# Mutating a nanobody against a carbohydrate-binding protein

Target, a carbohydrate-binding protein: MRKSIVSASNAGASPEVGEWLDLDSVARVEITSEDPAFPIEHALGKDVTTGWRASMTGPQIVRLLFDAPLAIRRIQLHFVDKVSERSQEFAVFAGEVGELGEVVRQQWNFSPHGTTEESEDYTVDLRDVTVLELRIDPDRSHDPKQSRHHASLQRLRLA

Starting nanobody, with residues numbered sequentially along each chain: DVQLVESGGGLVQPGGSLRLSCAASGRWFDLLDMGWFRQAPGKEREFVVAITPGGSTYDAVSLEGRFTISRDNAKNTVYLQINSLRPEDTAVYYCASDFFLPEPGLSVKNNYYYWGQGTLVTVSS

The predicted pose of the binder on its target:
């Protein structure tokens, strides 16, 4: 027997999750790289898995190309890194080909002995979207003498 | 993986002109902000000019418009036209790029991830 609880608190009070777009059914994805053990499907699919990891160090792009224009009212992102000390920045661009605008931009410091996860949940009002790009710089220091970092993405969901 | 290769440097006379090229590898050129920087001996690398994916340009005011950037997306190439060359323009010229820059960050060298190895321009006196 299914039931819904509606309140204004944590996960038990959250709206029903079934509002998320099924990205596999509405979009194609283009990416700059992926580690075969951590393919992009692990960050975009219905099930929580291991996420996506870039196979190259440095900045990366995850681009969604929607089959038809759609509205986007919510962007949810989750990043996990339990091993690296790094200052990540990401930005989301969305719109039509050739006419993308910046939607959000966020910086986050990962530390193995501090913060190892970043969760972002944005309320937006995007209309007639055909392209959404997540652009990730895994470390703003750009220091060639330090270890180079791979971008990763645990989850991207859109509503 | 973006790789940048500058060319076109060399010895020029004062008052002359020179065009530098920066060839970029990779499939994502149309998303790149592209910039030119220069470094004279003993000095810090300084901003010259940049161009966005949409073609908007930004230049260092101190260079008095003598430096013009353009891009050719079909050839994955950016050009730097240098006019009215002066001895103080002698430097190694570097191409830089990134697809992540906010507009005010185009003149900030530390915001660029990808760099070429440079091409030397010498203006004889």
């Amino acid at each position: 027997m299914r039931k819904s609880i509606v309140s204004a608190s944590n996960a038990g009070a959250s709206p029903e999750v079934g509002e998320w777009l099924d990205l596999d059914s509405v979009a194609r994805v283009e990416i700059t790289s992926e580690d075969p053990a951590f393919p992009i499907e692990h960050a975009l699919g219905k099930d929580v898995t291991t996420g996506w990891r870039a196979s190259m160090t440095g900045p990366q792009i995850v681009r969604l190309l929607f089959d038809a224009p759609l509205a986007i009212r919510r962007i949810q992102l989750h990043f996990v890194d339990k091993v690296s000390e790094r200052s990540q920045e990401f930005a989301v661009f969305a719109g039509e080909v050739g006419e993308l605008g910046e939607v959000v931009r966020q910086q986050w410091n990962f530390s193995p002995h501090g913060t190892t996860e970043e969760s972002e949940d944005y309320t937006v009002d995007l209309r007639d979207v055909t392209v959404l790009e997540l652009r990730i710089d895994p470390d703003r220091s750009h220091d060639p003498k330090q270890s180079r970092h791979h971008a990763s993405l645990q989850r991207l969901r859109l509503a | 993986d973006v790789q940048l290769v500058e060319s076109g440097g060399g010895l020029v006379q004062p008052g002359g002109s020179l065009r530098l090229s920066c060839a970029a590898s990779g499939r994502w050129f149309d998303l790149l902000d592209m910039g030119w920087f220069r470094q004279a001996p003993g000095k810090e690398r300084e901003f010259v000019v940049a161009i966005t994916p949409g073609g908007s340009t930004y230049d260092a005011v101190s260079l008095e418009g003598r430096f013009t950037i353009s891009r050719d997306n079909a050839k994955n190439t950016v050009y730097l036209q240098i006019n009215s060359l002066r001895p103080e323009d002698t430097a190694v010229y570097y191409c830089a790029s990134d697809f992540f820059l906010p507009e005010p960050g185009l003149s900030v060298k530390n915001n660029y991830y990808y760099w070429g190895q440079g091409t030397l321009v010498t203006v004889s006196s």

The structures and binding effects described here, however plausible, are computed predictions and have not been measured.

## F100G and N111S

With F100G and N111S, the binder is predicted to hold the target far more loosely. In the parent sequence, F100 of CDR3 lies against target strand residues E89, F90, A91, R135, I136 and D137, and its backbone hydrogen-bonds to target R105. Binder N111 only grazes the target. The mutant has no reliable docked structure, plausibly because glycine removes the packing and loosens the loop.

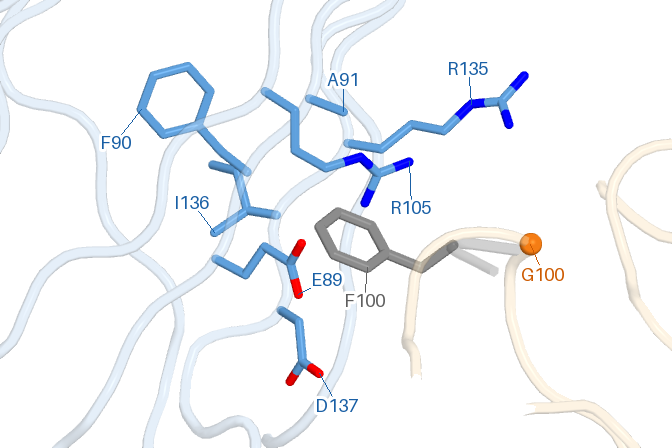
F100G beside target E89, F90, R105 and R135, with the old side chain gray, the new one orange and target residues blue. In every panel, a dashed line is a polar contact in that particular model; the text goes by what most predictions agree on, which may be fewer bonds.

## F100L, L101F and Y112F

Built from the unchanged parent, the F100L/L101F/Y112F mutant is predicted to be much the weaker binder. Leucine replaces the ring at 100, while the other mutations alter CDR3 residues that merely brush target R105 and H142. No dependable pose emerges, so the cause cannot be singled out.

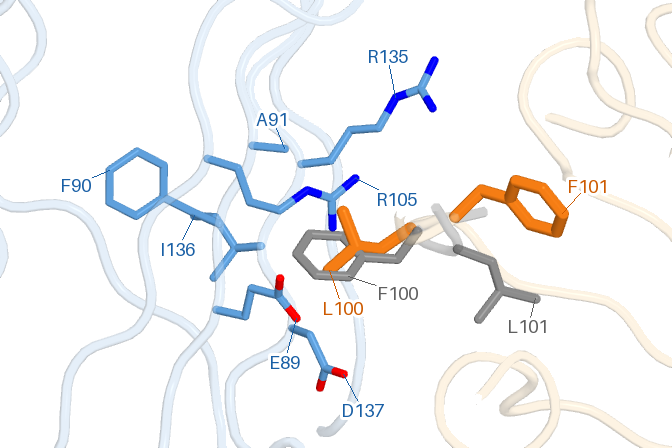
F100L and L101F with target E89, F90, R105 and R135.

## F99R and F100Y

Relative to the parent sequence, F99R and F100Y make a far poorer predicted binder. Binder F99 rests on target P59, Q60 and I61, with a backbone hydrogen bond to R135. Arginine brings charge to this largely nonpolar patch, and tyrosine adds a hydroxyl next door. Either could explain why the mutant cannot be placed reliably.

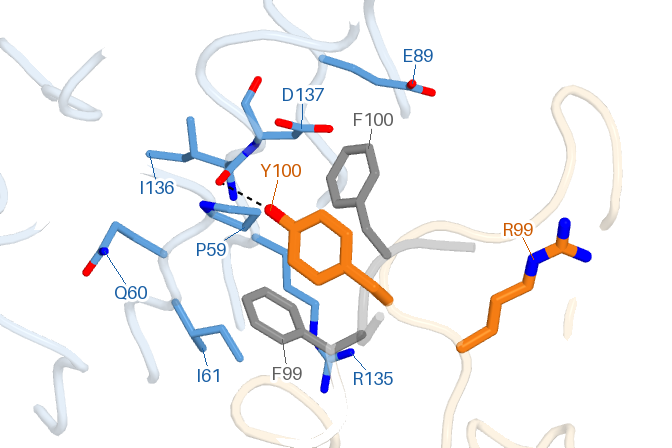
F99R and F100Y with target P59, I61, E89 and R135.

## Y112R and Y113I

Y112R and Y113I are expected to lower affinity sharply. Binder Y112 hardly reaches target H142, but Y113 lies against the target's loops at G58, P59 and H142. Branched isoleucine may be unable to replace that flat ring, although the mutant's pose is too uncertain to tell.

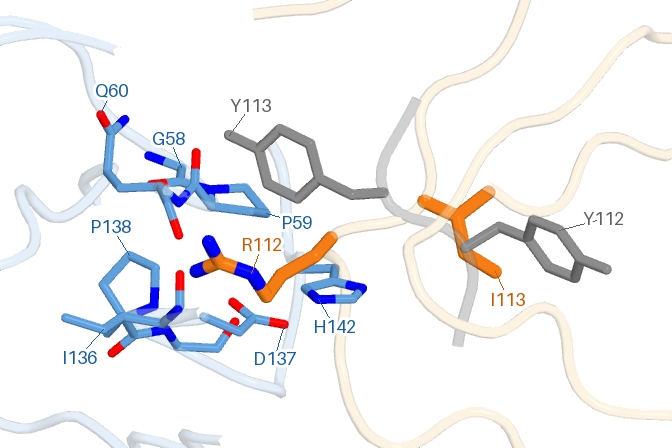
Y112R and Y113I laid onto the parent's pose, near target G58, P59 and H142.

## L31V and N110R

For the L31V/N110R mutant, the modelled interface binds better. In CDR1, L31 packs against target E133, whereas the shorter V31 meets I61 and R135, and neighboring binder D30 gains a salt bridge to target R63. In CDR3, the backbone hydrogen bond from N110 to target H142 gives way to a light touch from R110. A better-seated CDR1 may explain the gain, though neither mutation is tested alone. This mutant becomes the parent sequence.

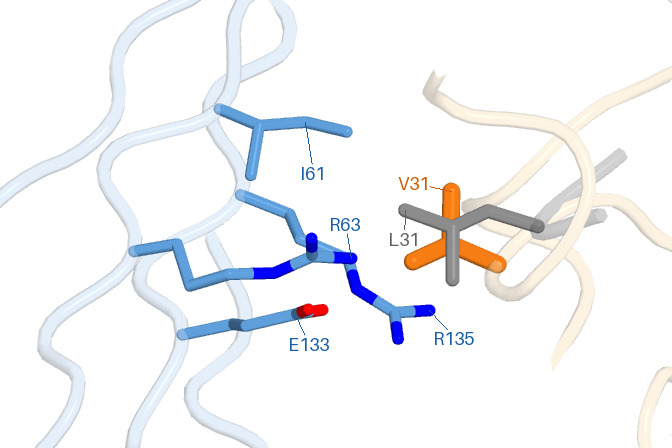
L31V with target I61, R63, E133 and R135.

## F100Y and Y114H

Predicted binding with F100Y and Y114H worsens greatly. Y100 keeps none of phenylalanine's steady contacts, and H114 loses a marginal one with target P59. Binder F99 also leaves target R135, and new contacts elsewhere in CDR3 do not compensate. The site around 100 may have no room for a hydroxyl.

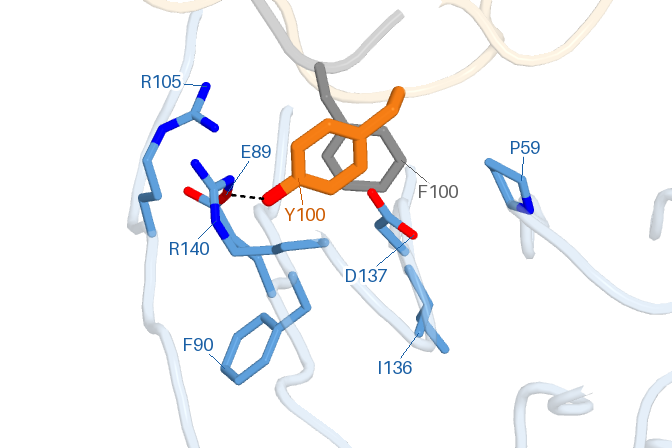
F100Y with target E89, F90, R105, I136 and D137.

## W28I and L101V

Carrying W28I and L101V, the binder is predicted to grip the target much more loosely. W28 in CDR1 spreads across target E30, I31, T32, I61 and R63, while binder L101 only skims R105. The mutant finds no convincing pose, perhaps because isoleucine covers much less surface than tryptophan.

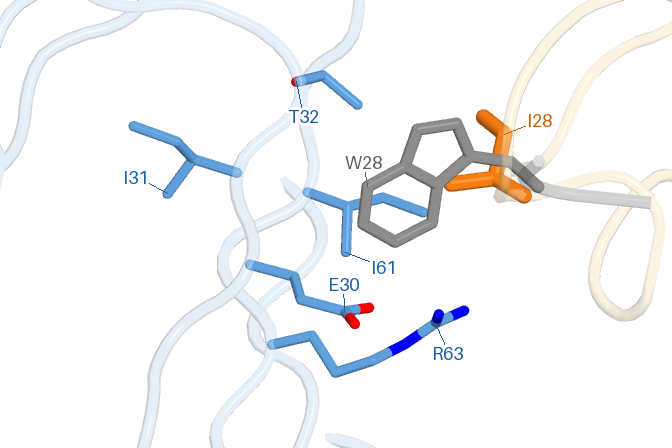
W28I with target E30, I31, T32, I61 and R63.

## W28K and Y113L

The W28K/Y113L mutant is computed to be far weaker than its parent. It removes the rings that rest on target I61 and on target P59 and H142. Lysine could in principle pair with target E30, but R63 is also close, and no reliable complex is modelled.

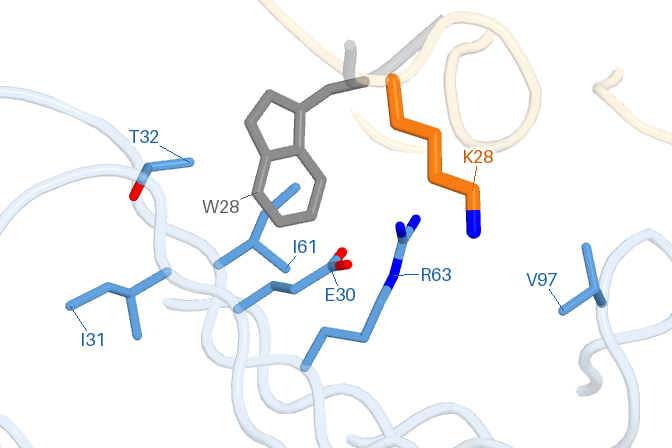
W28K laid onto the parent's pose, near target E30, I61 and R63.

## F99I and F100Y

Compared with the parent sequence, F99I and F100Y give a much poorer predicted binder. I99 still touches target P59, I61 and R135, but loses Q60 and the backbone hydrogen bond. Y100 bonds to target R135 through its backbone yet gives up phenylalanine's packing. Binder E103 also approaches target E89, a probable repulsion. Every mutant containing Y100 has fared badly, though always with another mutation present.

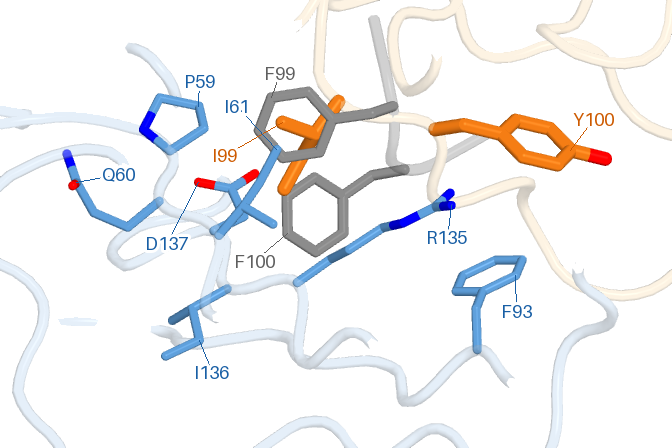
F99I and F100Y with target P59, Q60, I61 and R135.

## W28L, G54S and Y113R

W28L, G54S and Y113R are expected to reduce affinity greatly. G54 in CDR2 scarcely contacts the target, so losing the binder's rings at 28 and 113 is the likelier cause. The mutant yields no trustworthy pose to confirm this.

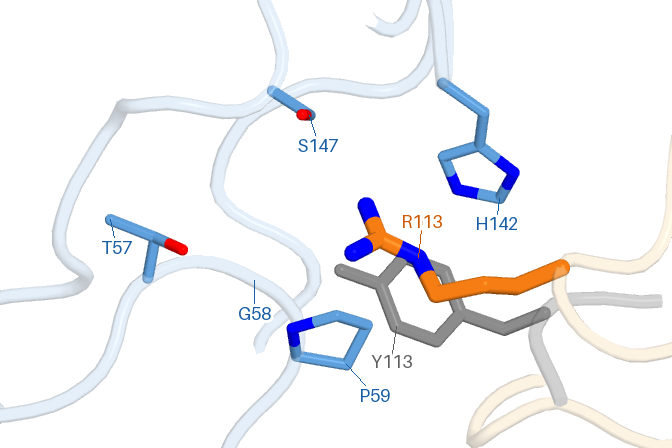
Y113R with target G58, P59 and H142.

## F99L, F100L and L101A

For the F99L/F100L/L101A mutant, the interface is predicted to bind about as well as before. L99 keeps target P59 and I61, L100 keeps E89, F90, R135 and D137, and A101 takes over the backbone hydrogen bond to R105. Some packing is lost, and binder D98 and E103 approach like charges at target D137 and E102. Positions 99 and 100 thus appear not to require aromatic rings, and leucine at 100 is unlikely to explain the earlier F100L/L101F/Y112F result by itself. The parent sequence is retained.

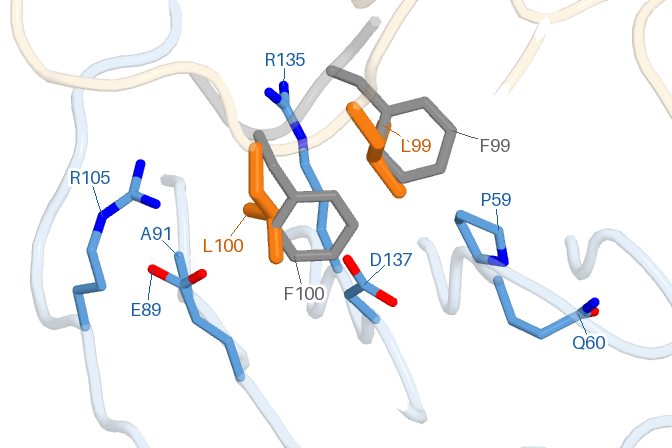
F99L and F100L with target P59, E89, R105 and R135.

## P53S and F100M

Predicted binding with P53S and F100M improves. Position 53 in CDR2 makes no steady contact as either residue. M100 preserves the packing on target E89, F90, R135, I136 and D137 and the backbone bond to R105. Flexible methionine may fit more comfortably than a rigid ring, but the unchanged contacts do not explain the gain, and S53 could contribute indirectly. Both mutations are carried forward.

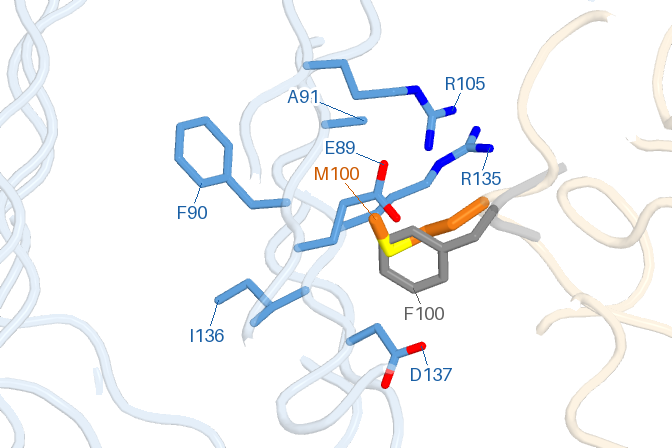
F100M with target E89, F90, R105, R135, I136 and D137.

## W28F, M34F and Y113E

With W28F, M34F and Y113E, the binder is modelled as binding far more loosely. F28 touches the same target residues as tryptophan, and binder position 34 stays out of contact. Y113 in this parent packs on target P59 and H142 and hydrogen-bonds to R148, while E113 offers only a hydrogen bond to H142. The pose shifts, and binder M100 loses target I136. Losing the tyrosine is a plausible cause, although the larger F34 could also disturb the nanobody's core.

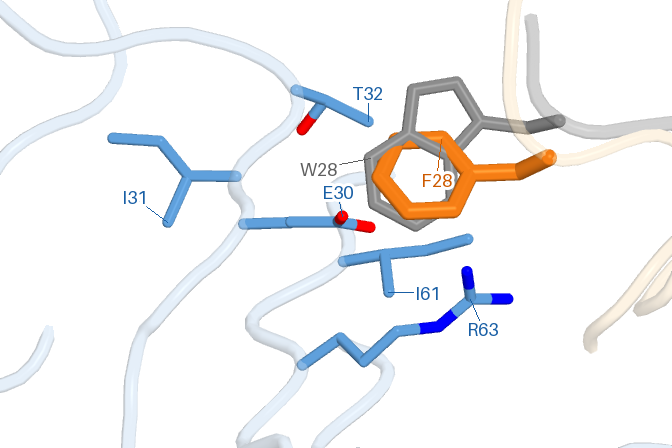
W28F with target E30, I31, T32, I61 and R63.

## D98L, L106F and K109A

The D98L/L106F/K109A mutant is predicted to be a stronger binder than its parent. In CDR3, D98 only brushes target H142, whereas L98 packs on P59. Binder Y112 gains a backbone hydrogen bond to H142, and positions 106 and 109 make no steady contact before or after. Leucine plausibly helps by covering the proline and removing a negative charge near target D137, though its effect is not isolated. All three mutations enter the parent sequence.

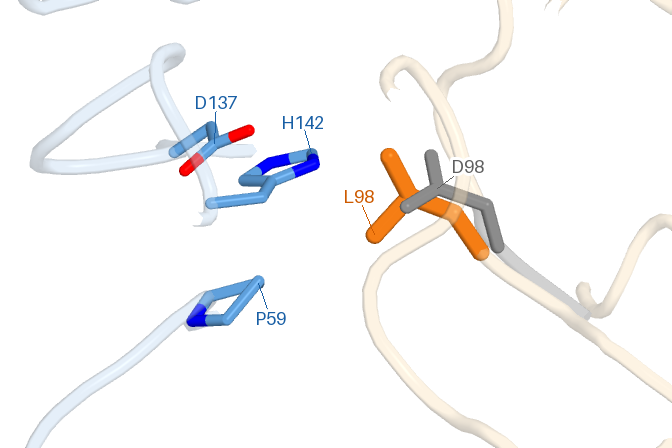
D98L with target P59, D137 and H142.

## M100F and R110N

Relative to the parent sequence, M100F and R110N make a far poorer predicted binder. Both restore starting residues. F100 packs on target F93 and R105 but loses D137 and the backbone bond to R105. N110 bonds through its backbone to target H142, as R110 does in this parent. Binder Y112 and Y113 lose their hydrogen bonds to target H142 and R148, suggesting that the original residues fit the altered CDR3 less well.

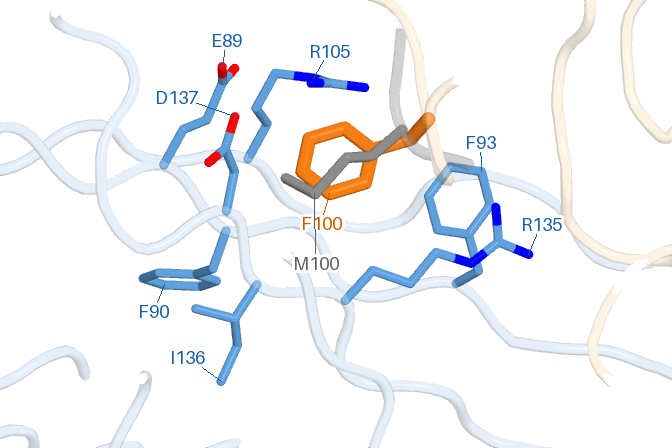
M100F with target E89, F90, F93, R105 and R135.

## M100F and Y113Q

M100F and Y113Q are expected to weaken binding severely. Phenylalanine again replaces methionine, and glutamine, though able to hydrogen-bond, lacks the ring that covers target G58, P59 and H142. With no credible pose, their effects cannot be separated.

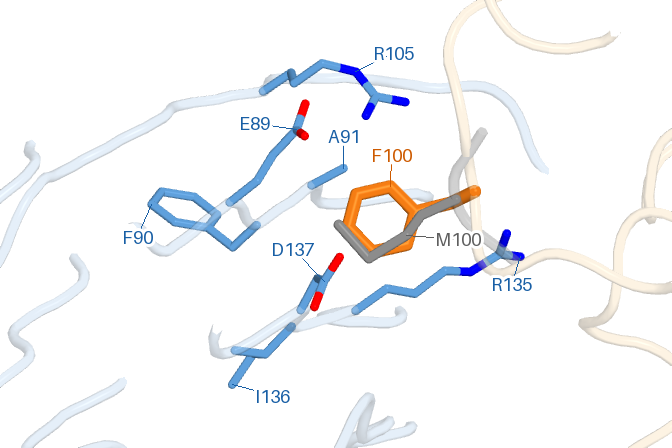
M100F with target E89, F90, R105, R135 and D137.

## V31P, R110P and Y114R

For the V31P/R110P/Y114R mutant, the interface is predicted to bind far worse. In the parent, V31 packs on target R135, the R110 backbone bonds to H142, and Y114 grazes P59. Proline restricts the backbone and lacks an amide hydrogen, so either loop may be distorted. The mutant's placement remains unresolved.

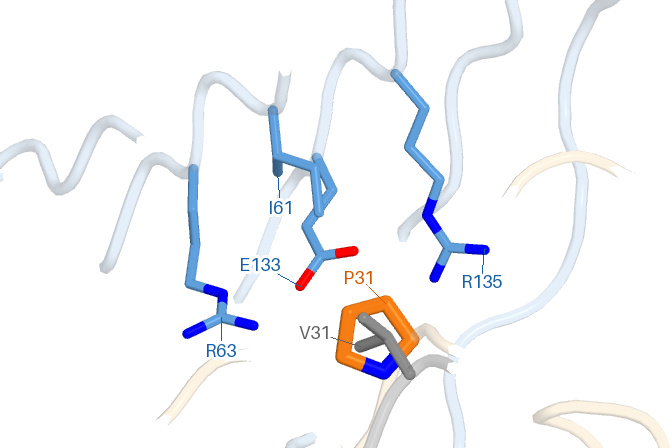
V31P with target I61, R63, E133 and R135.

## N111G and Y113F

Predicted binding with N111G and Y113F deteriorates sharply. Phenylalanine keeps the ring but lacks the hydroxyl that presumably bonds to target R148. Glycine replaces a residue that hardly touches target H142 but may help shape CDR3. Either change could account for the lack of a reliable pose, and the parent sequence stands.

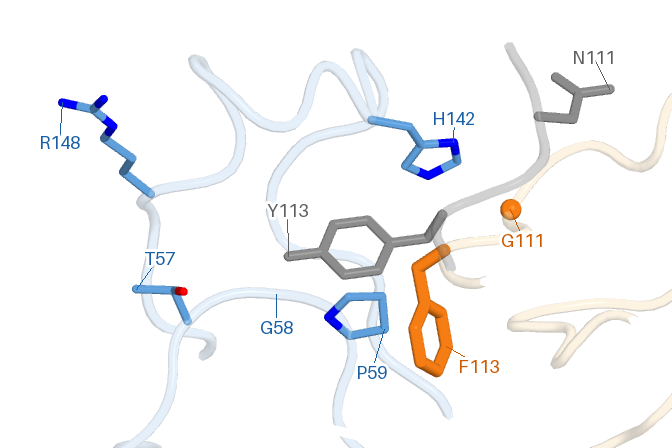
N111G and Y113F with target G58, P59, H142 and R148.

## The resulting design

The best design carries L31V, P53S, D98L, F100M, L106F, K109A and N110R. It is predicted to bind far better than the starting nanobody, and its interface is modelled with confidence.

Final sequence: DVQLVESGGGLVQPGGSLRLSCAASGRWFDVLDMGWFRQAPGKEREFVVAITSGGSTYDAVSLEGRFTISRDNAKNTVYLQINSLRPEDTAVYYCASLFMLPEPGFSVARNYYYWGQGTLVTVSS

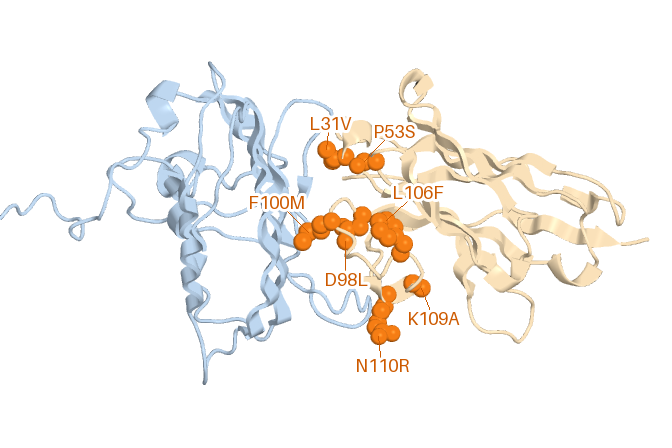
The final complex, with the target pale blue, the binder pale orange and side chains that differ from the start as orange spheres.

## What this target wants

The predictions favor nonpolar packing across the target's strands, supported by backbone hydrogen bonds. In CDR1, they favor tryptophan at 28 over target E30, T32, I61 and R63, aspartate at 30 to pair with R63, and a compact valine at 31 against R135.

In CDR3, they favor leucine at 98 on target P59, phenylalanine at 99 across P59, Q60 and I61, and methionine at 100 against E89, F90, R135, I136 and D137. Leucines at 99 and 100 appear tolerable alongside A101. Tyrosine at 113 covers target G58, P59 and H142 and bonds to R148, while the binder backbone at 99, 100, 110 and 112 engages target R135, R105 and H142.

The predictions disfavor replacing binder W28 or Y113, placing glycine or tyrosine at 100 or arginine at 99, and introducing proline at 31 or 110. Because every mutant combines several mutations, these preferences are inferences about each position.